User: The target is a glutaredoxin-like protein from an unclassified Caudoviricetes virus: MENTDNRYTLWTKEIGFCPKCMMAKQVLEANGVEFVERAIDSEENLAHLETFKSIGISSAPIITKGVTTDRLEVVSTGFEPDILAKL

The starting nanobody, numbered sequentially rather than by an antibody scheme, is: QVQLVESGGGLVQAGGSLRLSCAASGSTSSIIFMGWYRQAPGKQREVVATSFYTGMTYYADSVKGRFTISRDNDKNTVDLQMNNLKPEDTADYYCRAEDKYGTFDNDGYWGQGTQVTVSS

A model of the two together, with the target as the first chain:
Amino acid sequence: MENTDNRYTLWTKEIGFCPKCMMAKQVLEANGVEFVERAIDSEENLAHLETFKSIGISSAPIITKGVTTDRLEVVSTGFEPDILAKL
Amino acid sequence: QVQLVESGGGLVQAGGSLRLSCAASGSTSSIIFMGWYRQAPGKQREVVATSFYTGMTYYADSVKGRFTISRDNDKNTVDLQMNNLKPEDTADYYCRAEDKYGTFDNDGYWGQGTQVTVSS
Repeated sequence: MENTDNRYTLWTKEIGFCPKCMMAKQVLEANGVEFVERAIDSEENLAHLETFKSIGISSAPIITKGVTTDRLEVVSTGFEPDILAKL
Repeated sequence: QVQLVESGGGLVQAGGSLRLSCAASGSTSSIIFMGWYRQAPGKQREVVATSFYTGMTYYADSVKGRFTISRDNDKNTVDLQMNNLKPEDTADYYCRAEDKYGTFDNDGYWGQGTQVTVSS
């Protein structure tokens, strides 16, 4: 196995409550997937939100590979349980 | 499009029970969750309970053990059984659903609401 960052970033909405985000988080936790959580709709992440929108991503949650925020390698958008199960 | 219609609200004494029902119609096959929110006068709207198509449920801490959400996929309904009601449960109750096409900029579908009043 190559030495790669196996952690993911789970980008969630905090404003307006995001049930899809909660389901994704619960699936990742149940499968033992390591991740950090970031609020895509916080003011500190506004630039990231606009970047996601600019590449056609329109739905939370978003899962990106790794924990860095200067390179956004998208793995999943919205609630995609088949993808989540394979992480 | 999805339409949501709530029913079952009313006036009840503290300690009593009510059952709310929400019926979904239209393009319902893509719905990934349905749930209940409430808003008391002068307060922000808050989530009460959510039922996901996977069978998972969520309850706000303030209603755990007292409220039960259930879903009937054949009827496209979601019900909220509310037991041991308290005056603090007085609010407008709204059904909400979201399909797999939901975006950052919208909250999916909402019903018109049903009023629950719990008298002391």

Where is the site?

Reply: It spans target helices around Pro19, Lys20, Met23, Lys53 and Pro81, and loops bearing Phe17, Ile57 to Ala60, and Phe79. Every structure and effect on binding here is computed, not measured. Each trial alters the reference, the best binder so far.

User: The start has no reliable pose, so no contacts to lose. Do K100E and F104W, in CDR3, weaken or strengthen binding?

Reply: They weaken it, by prediction. The pose remains uncertain, so contacts cannot explain why.

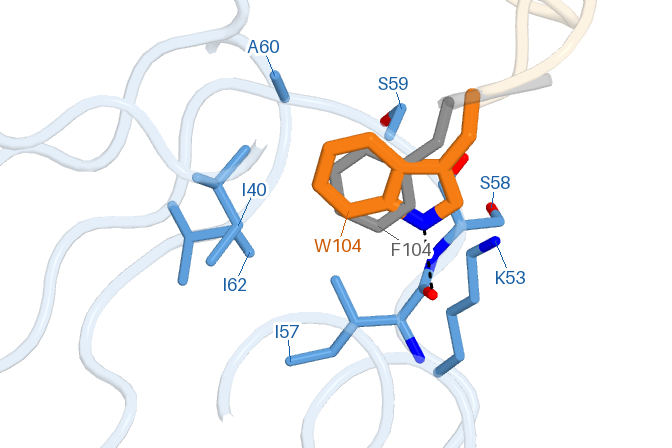
F104W near target Lys53 and Ile57 to Ala60, with the old side chain gray, the new orange and the target blue. Here and below, any dashes link polar atoms that lie close in one sampled model; the text follows the consensus of the predictions, so the two can differ.

User: Would you expect I32L in CDR1 with T50L in CDR2, both lacking dependable contacts, to help engagement?

Reply: No, predicted engagement seems unaffected. Leu32 meets target Lys20 and Leu50 meets Phe17 and Pro19, apparently to little benefit. The start remains the reference.

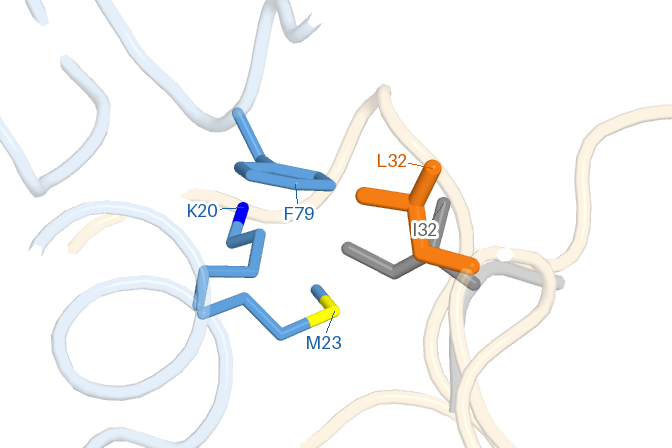
I32L with target Lys20, Met23 and Phe79.

User: What would you expect from T50F, K100E, G102E and F104W at those still unplaced loops?

Reply: Expect stronger binding, probably; this becomes the reference. Phe50 rests on target Pro19, Met22 and Met23. Glu102 forms salt bridges with Lys13 and Lys20, while Glu100 finds no lasting partner. Trp104 nestles among Ile40, Leu49, Lys53, Ser58 to Ala60 and Ile62, hydrogen-bonding to the Ile57 and Ser58 backbone. Since K100E and F104W were insufficient together, T50F, G102E or both seem necessary.

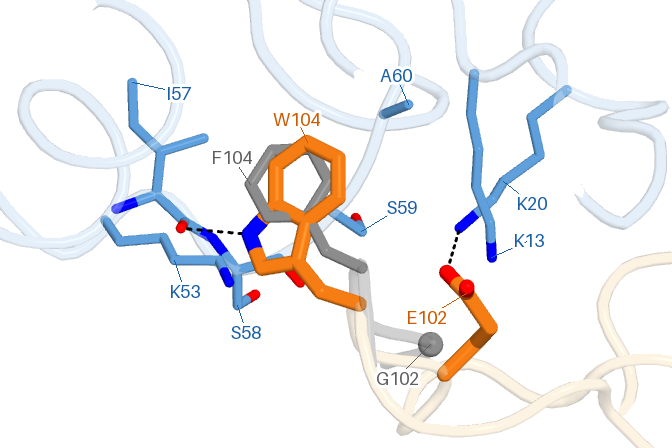
F104W and G102E with target Lys13, Lys20, Lys53 and Ile57 to Ala60.

User: Phe52 in CDR2 touches target Pro19, Lys20, Met23 and Phe79. How would you describe the impact of F52Y?

Reply: Strongly positive, the prediction says, and it is kept. Tyr52 retains only Phe79, but binder Phe33 gains target Met23 and binder Met56 gains Pro81, while Trp104 loses a hydrogen bond to Ser58. The hydroxyl may reposition the ring, letting its neighbors settle better.

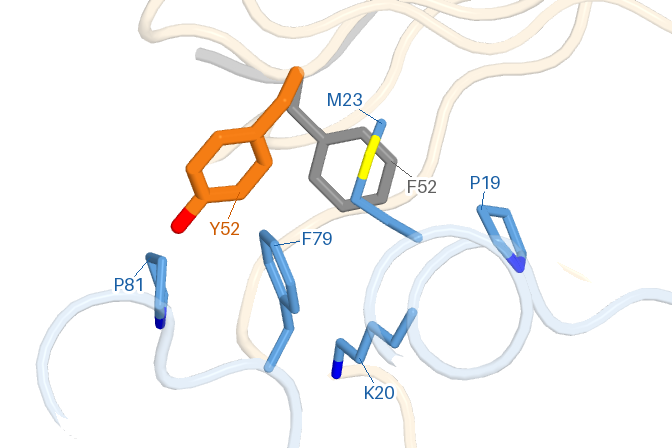
F52Y with target Pro19, Lys20, Met23, Phe79 and Pro81.

User: Phe33 in CDR1 covers target Pro19, Lys20, Met23 and Phe79, and Phe50 covers Pro19, Met22 and Met23. In CDR3, Arg96 grazes Phe17 and Pro19, and Asp99 is free. With F33L, F50M, R96S and D99L, would the binder hold more firmly?

Reply: No, far less firmly in the model. Leu33 loses Phe79, Met50 keeps only Pro19, and Ser96 disengages, though Leu99's backbone bonds to Lys20. Removing the aromatic rings plausibly thins the hydrophobic packing.

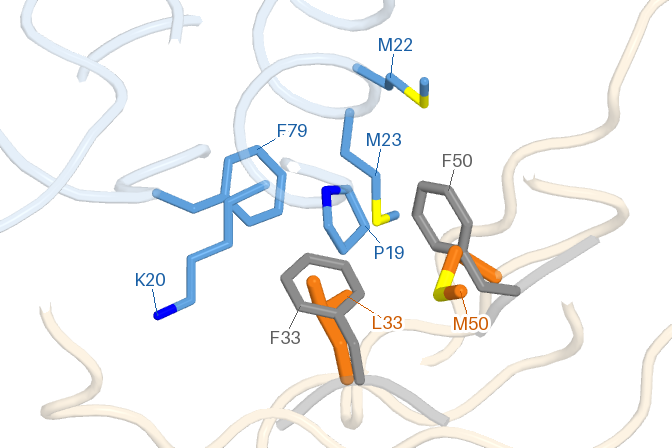
F33L and F50M with target Pro19, Lys20, Met22, Met23 and Phe79.

User: Phe33 holds that same patch, and Tyr58 in CDR2 touches target Met22. Is the F33W, Y58F variant predicted to bind more strongly?

Reply: No, much more weakly, and no credible pose remains. Tryptophan may be too bulky there, though the lost hydroxyl at 58 could contribute.

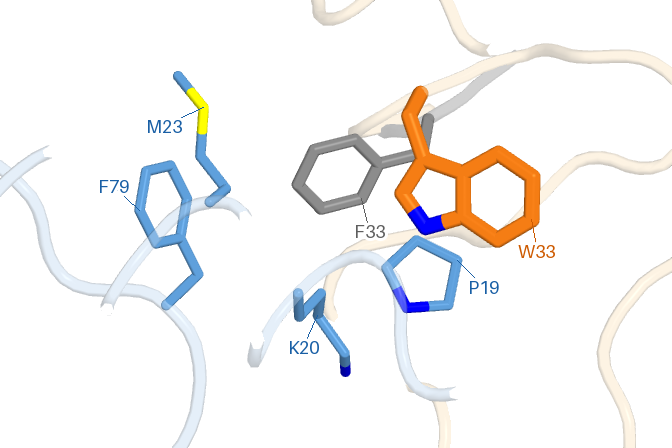
F33W with target Pro19, Lys20, Met23 and Phe79.

User: Tyr52 leans on target Phe79. Does Y52N weaken or strengthen binding?

Reply: It greatly weakens predicted binding. Asn52 touches Met23 instead, and its small amide probably cannot replace a ring against Phe79.

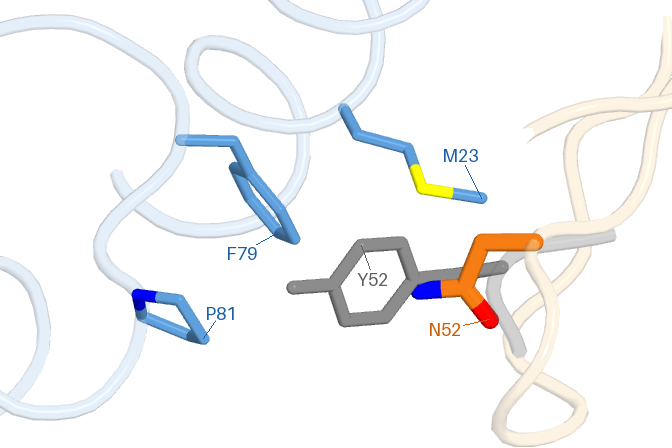
Y52N with target Met23, Phe79 and Pro81.

User: Phe33 and Tyr58 sit on the target's Pro19 to Met23 stretch, Asp99 is free, and Trp104 fills its pocket. Would you expect F33Y, Y58D, D99L and W104Y to help?

Reply: No, they should hinder engagement severely. The pose becomes unreliable, leaving the cause unclear, although adding polarity beside the target's methionines could be costly.

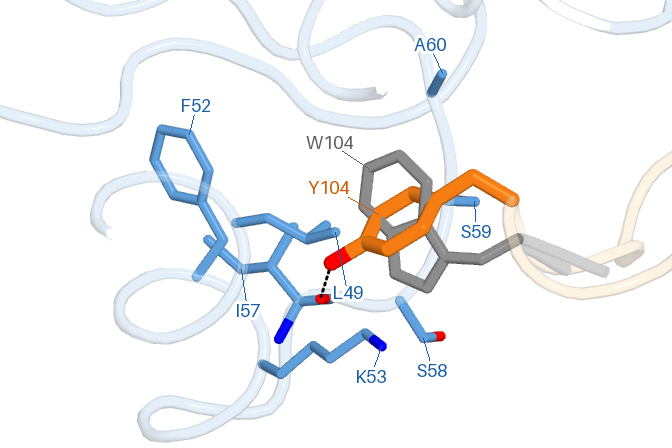
W104Y with target Leu49, Lys53 and Ile57 to Ala60.

User: Tyr52 contacts target Phe79, and Glu100 brushes Lys20. What would you expect from Y52F with E100F?

Reply: Expect much weaker binding. Phe100 finds no stable partner. Phe52 returns to Pro19, Lys20 and Met23, while binder Phe33 and Phe50 both lose Met23. This fits the idea that phenylalanine at 52 competes with its neighbors, though E100F may share responsibility.

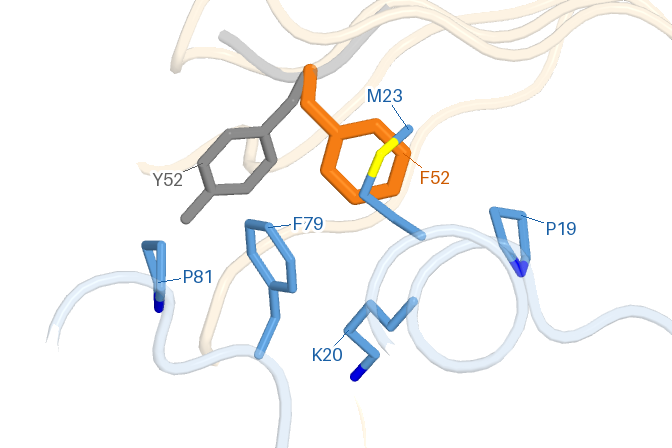
Y52F with target Pro19, Lys20, Met23, Phe79 and Pro81.

User: In CDR3, Glu98 touches target Pro19 and forms a salt bridge with Lys20, while Asn106 skims Lys13. How would you describe the impact of E98D with N106D?

Reply: Positive, by prediction, giving a new reference. Asp98 keeps Pro19 without the salt bridge, and Asp106 still only skims Lys13. However, binder Glu100's backbone now bonds to Lys20, Thr103 meets target Ser58, and Trp104 regains its bond there. The loop may sit better, or the extra negative charge may suit the lysines; neither substitution is isolated.

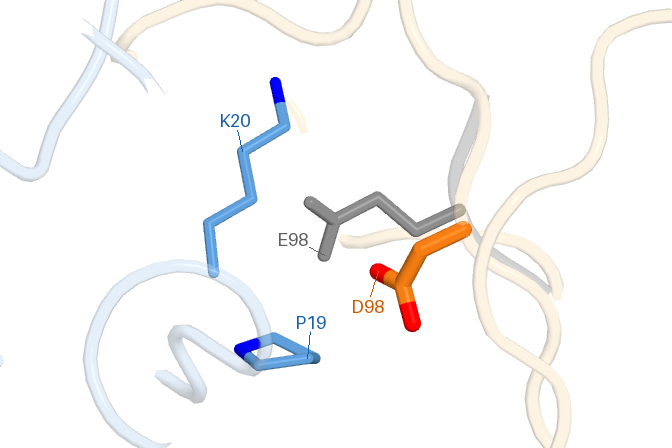
E98D with target Pro19 and Lys20.

User: Phe50 spans target Pro19, Met22 and Met23, and Tyr58 touches Met22. With F50H and Y58M, would the binder hold more firmly?

Reply: No, the predicted hold is far looser. Met58 reaches Met22, Met23 and Gln26, but His50 keeps only Pro19. A smaller, polar ring probably suits the methionines poorly.

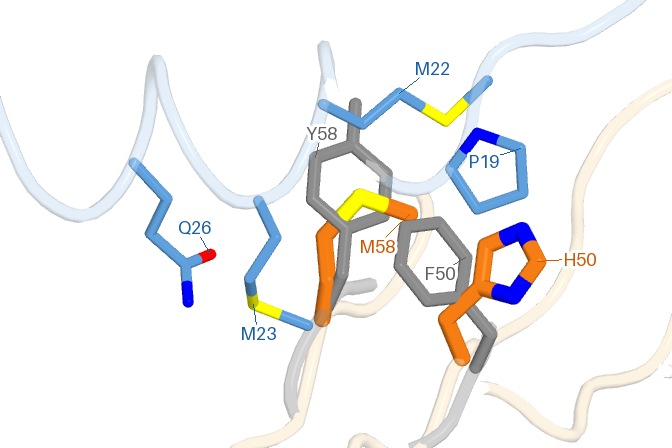
F50H and Y58M with target Pro19, Met22, Met23 and Gln26.

User: Tyr52 now touches target Phe79 and Pro81, and Asp106 lies loosely by Lys13. Is the Y52V, D106N variant predicted to bind more strongly?

Reply: No, far more weakly. Val52 meets Met23 and Phe79, but both it and binder Met56 lose Pro81, while Asn106 stays marginal. Valine seems too short, though the lost charge may also count.

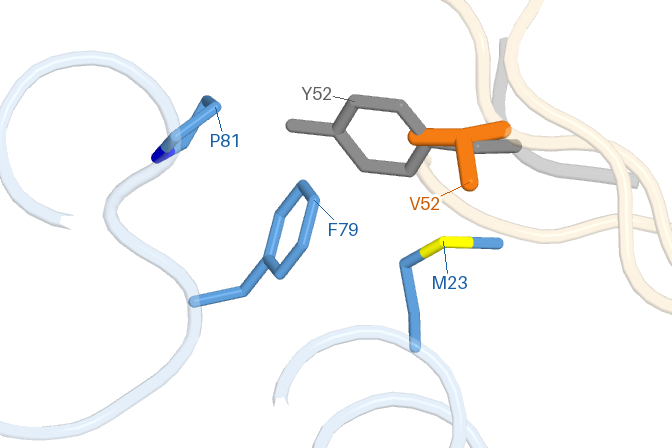
Y52V with target Met23, Phe79 and Pro81.

User: Phe50 lies on target Pro19 and the methionines, and the backbone of Thr57, in CDR2, bonds to Gln26. Do F50Y and T57G weaken or strengthen binding?

Reply: They weaken it sharply in the prediction. Tyr50 loses Met22, while Gly57 preserves the backbone bond. The hydroxyl may fit this greasy surface badly, or glycine may loosen the loop.

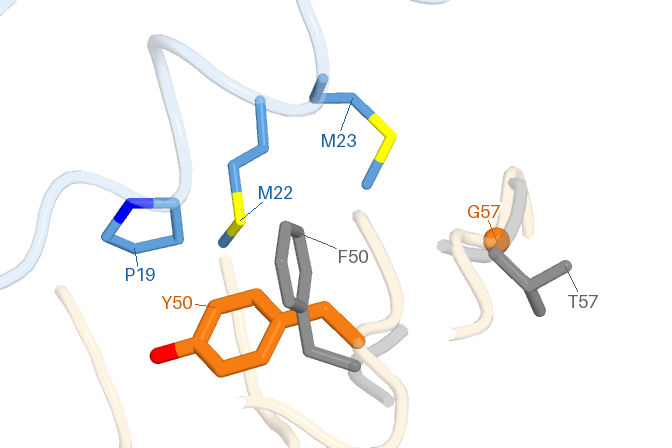
F50Y and T57G with target Pro19, Met22 and Met23.

User: Phe33 and Phe50 flank target Pro19 and Met23, Arg96 grazes Phe17 and Pro19, and Trp104 occupies its pocket. Would you expect F33Q, F50W, R96L and W104Y to help?

Reply: No, they should hinder engagement greatly, and the binder shifts position. Gln33 keeps only Lys20, Trp50 loses Met22, and Leu96 meets Pro19. Tyr104 gains a backbone bond to Lys13 but misses Ile40 and Ile62, suggesting it underfills the pocket. No single substitution can be blamed.

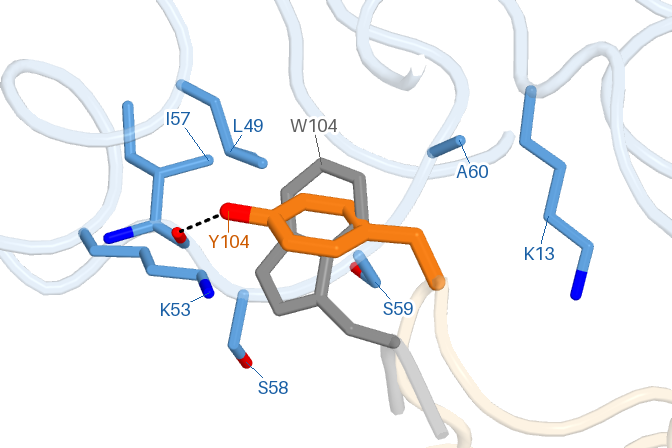
W104Y with target Lys13, Leu49, Lys53 and Ile57 to Ala60.

User: Phe33 still bridges target Pro19, Lys20, Met23 and Phe79. What would you expect from F33L alone?

Reply: Expect much weaker binding. Leu33 keeps Pro19 and Lys20 but loses Met23 and Phe79. Hydrophobicity alone seems insufficient; the patch apparently needs phenylalanine's reach and flat shape.

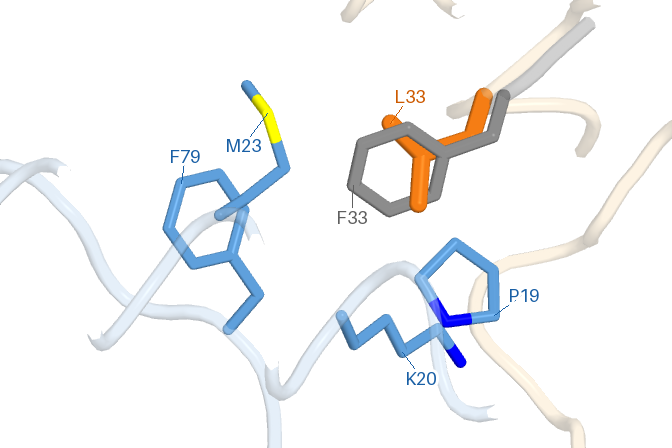
F33L with target Pro19, Lys20, Met23 and Phe79.

User: Asp98 rests on target Pro19, and Glu102 now just brushes Lys20 and Ser59. How would you describe the impact of D98S with E102R?

Reply: Strongly negative, by prediction. Ser98 scarcely reaches Pro19, Arg102 only grazes Ser59, and binder Thr103 loses target Ser58. Removing acids and adding a positive charge near the target's lysines is plausibly unfavorable, even without close contact.

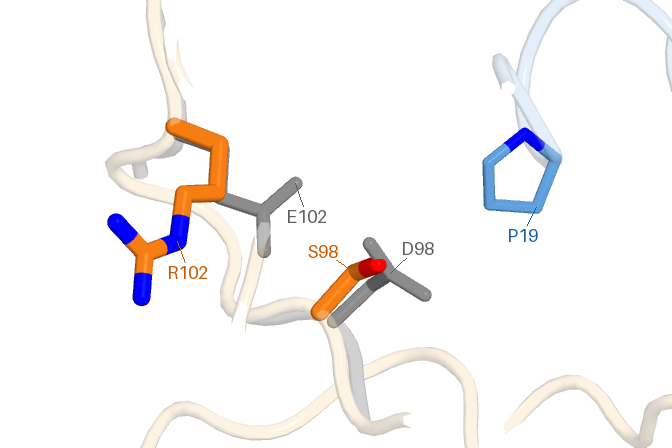
E102R and D98S with target Pro19.

User: Which design comes out best?

Reply: The one carrying T50F, F52Y, E98D, K100E, G102E, F104W and N106D, with a confidently modelled interface and far stronger predicted binding than the start: QVQLVESGGGLVQAGGSLRLSCAASGSTSSIIFMGWYRQAPGKQREVVAFSYYTGMTYYADSVKGRFTISRDNDKNTVDLQMNNLKPEDTADYYCRADDEYETWDDDGYWGQGTQVTVSS

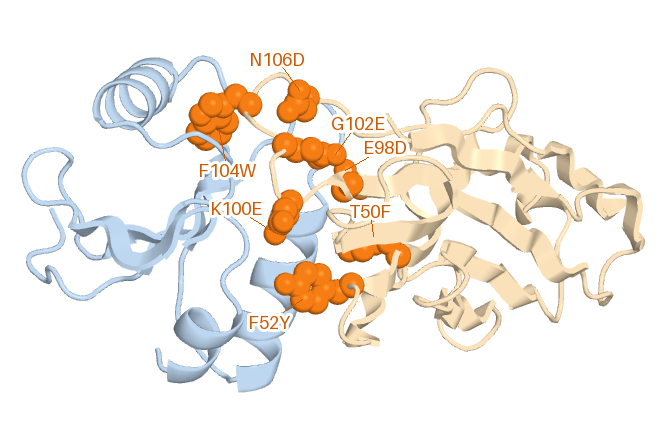
The final complex, target pale blue and binder pale orange, with side chains differing from the start as orange spheres.

User: What does this target want from a binder?

Reply: The predictions favor closely fitted aromatic rings: phenylalanines at binder positions 33 and 50 over the target's Pro19 and Met23 patch, and tyrosine at 52, beside Met56, against Phe79 and Pro81. They favor tryptophan at 104, reaching target Ile40 and Ile62 while bonding to the Ile57 and Ser58 backbone, and an acidic CDR3 near Lys13 and Lys20. Framework Tyr37, Arg45 and Trp110 add packing against target Phe17.

They disfavor smaller side chains at 33 and 52, and dropping the hydroxyl at 52. Replacing Phe50 or Trp104, enlarging Phe33, and making CDR3 more positive also look risky, though that evidence comes only from combined substitutions.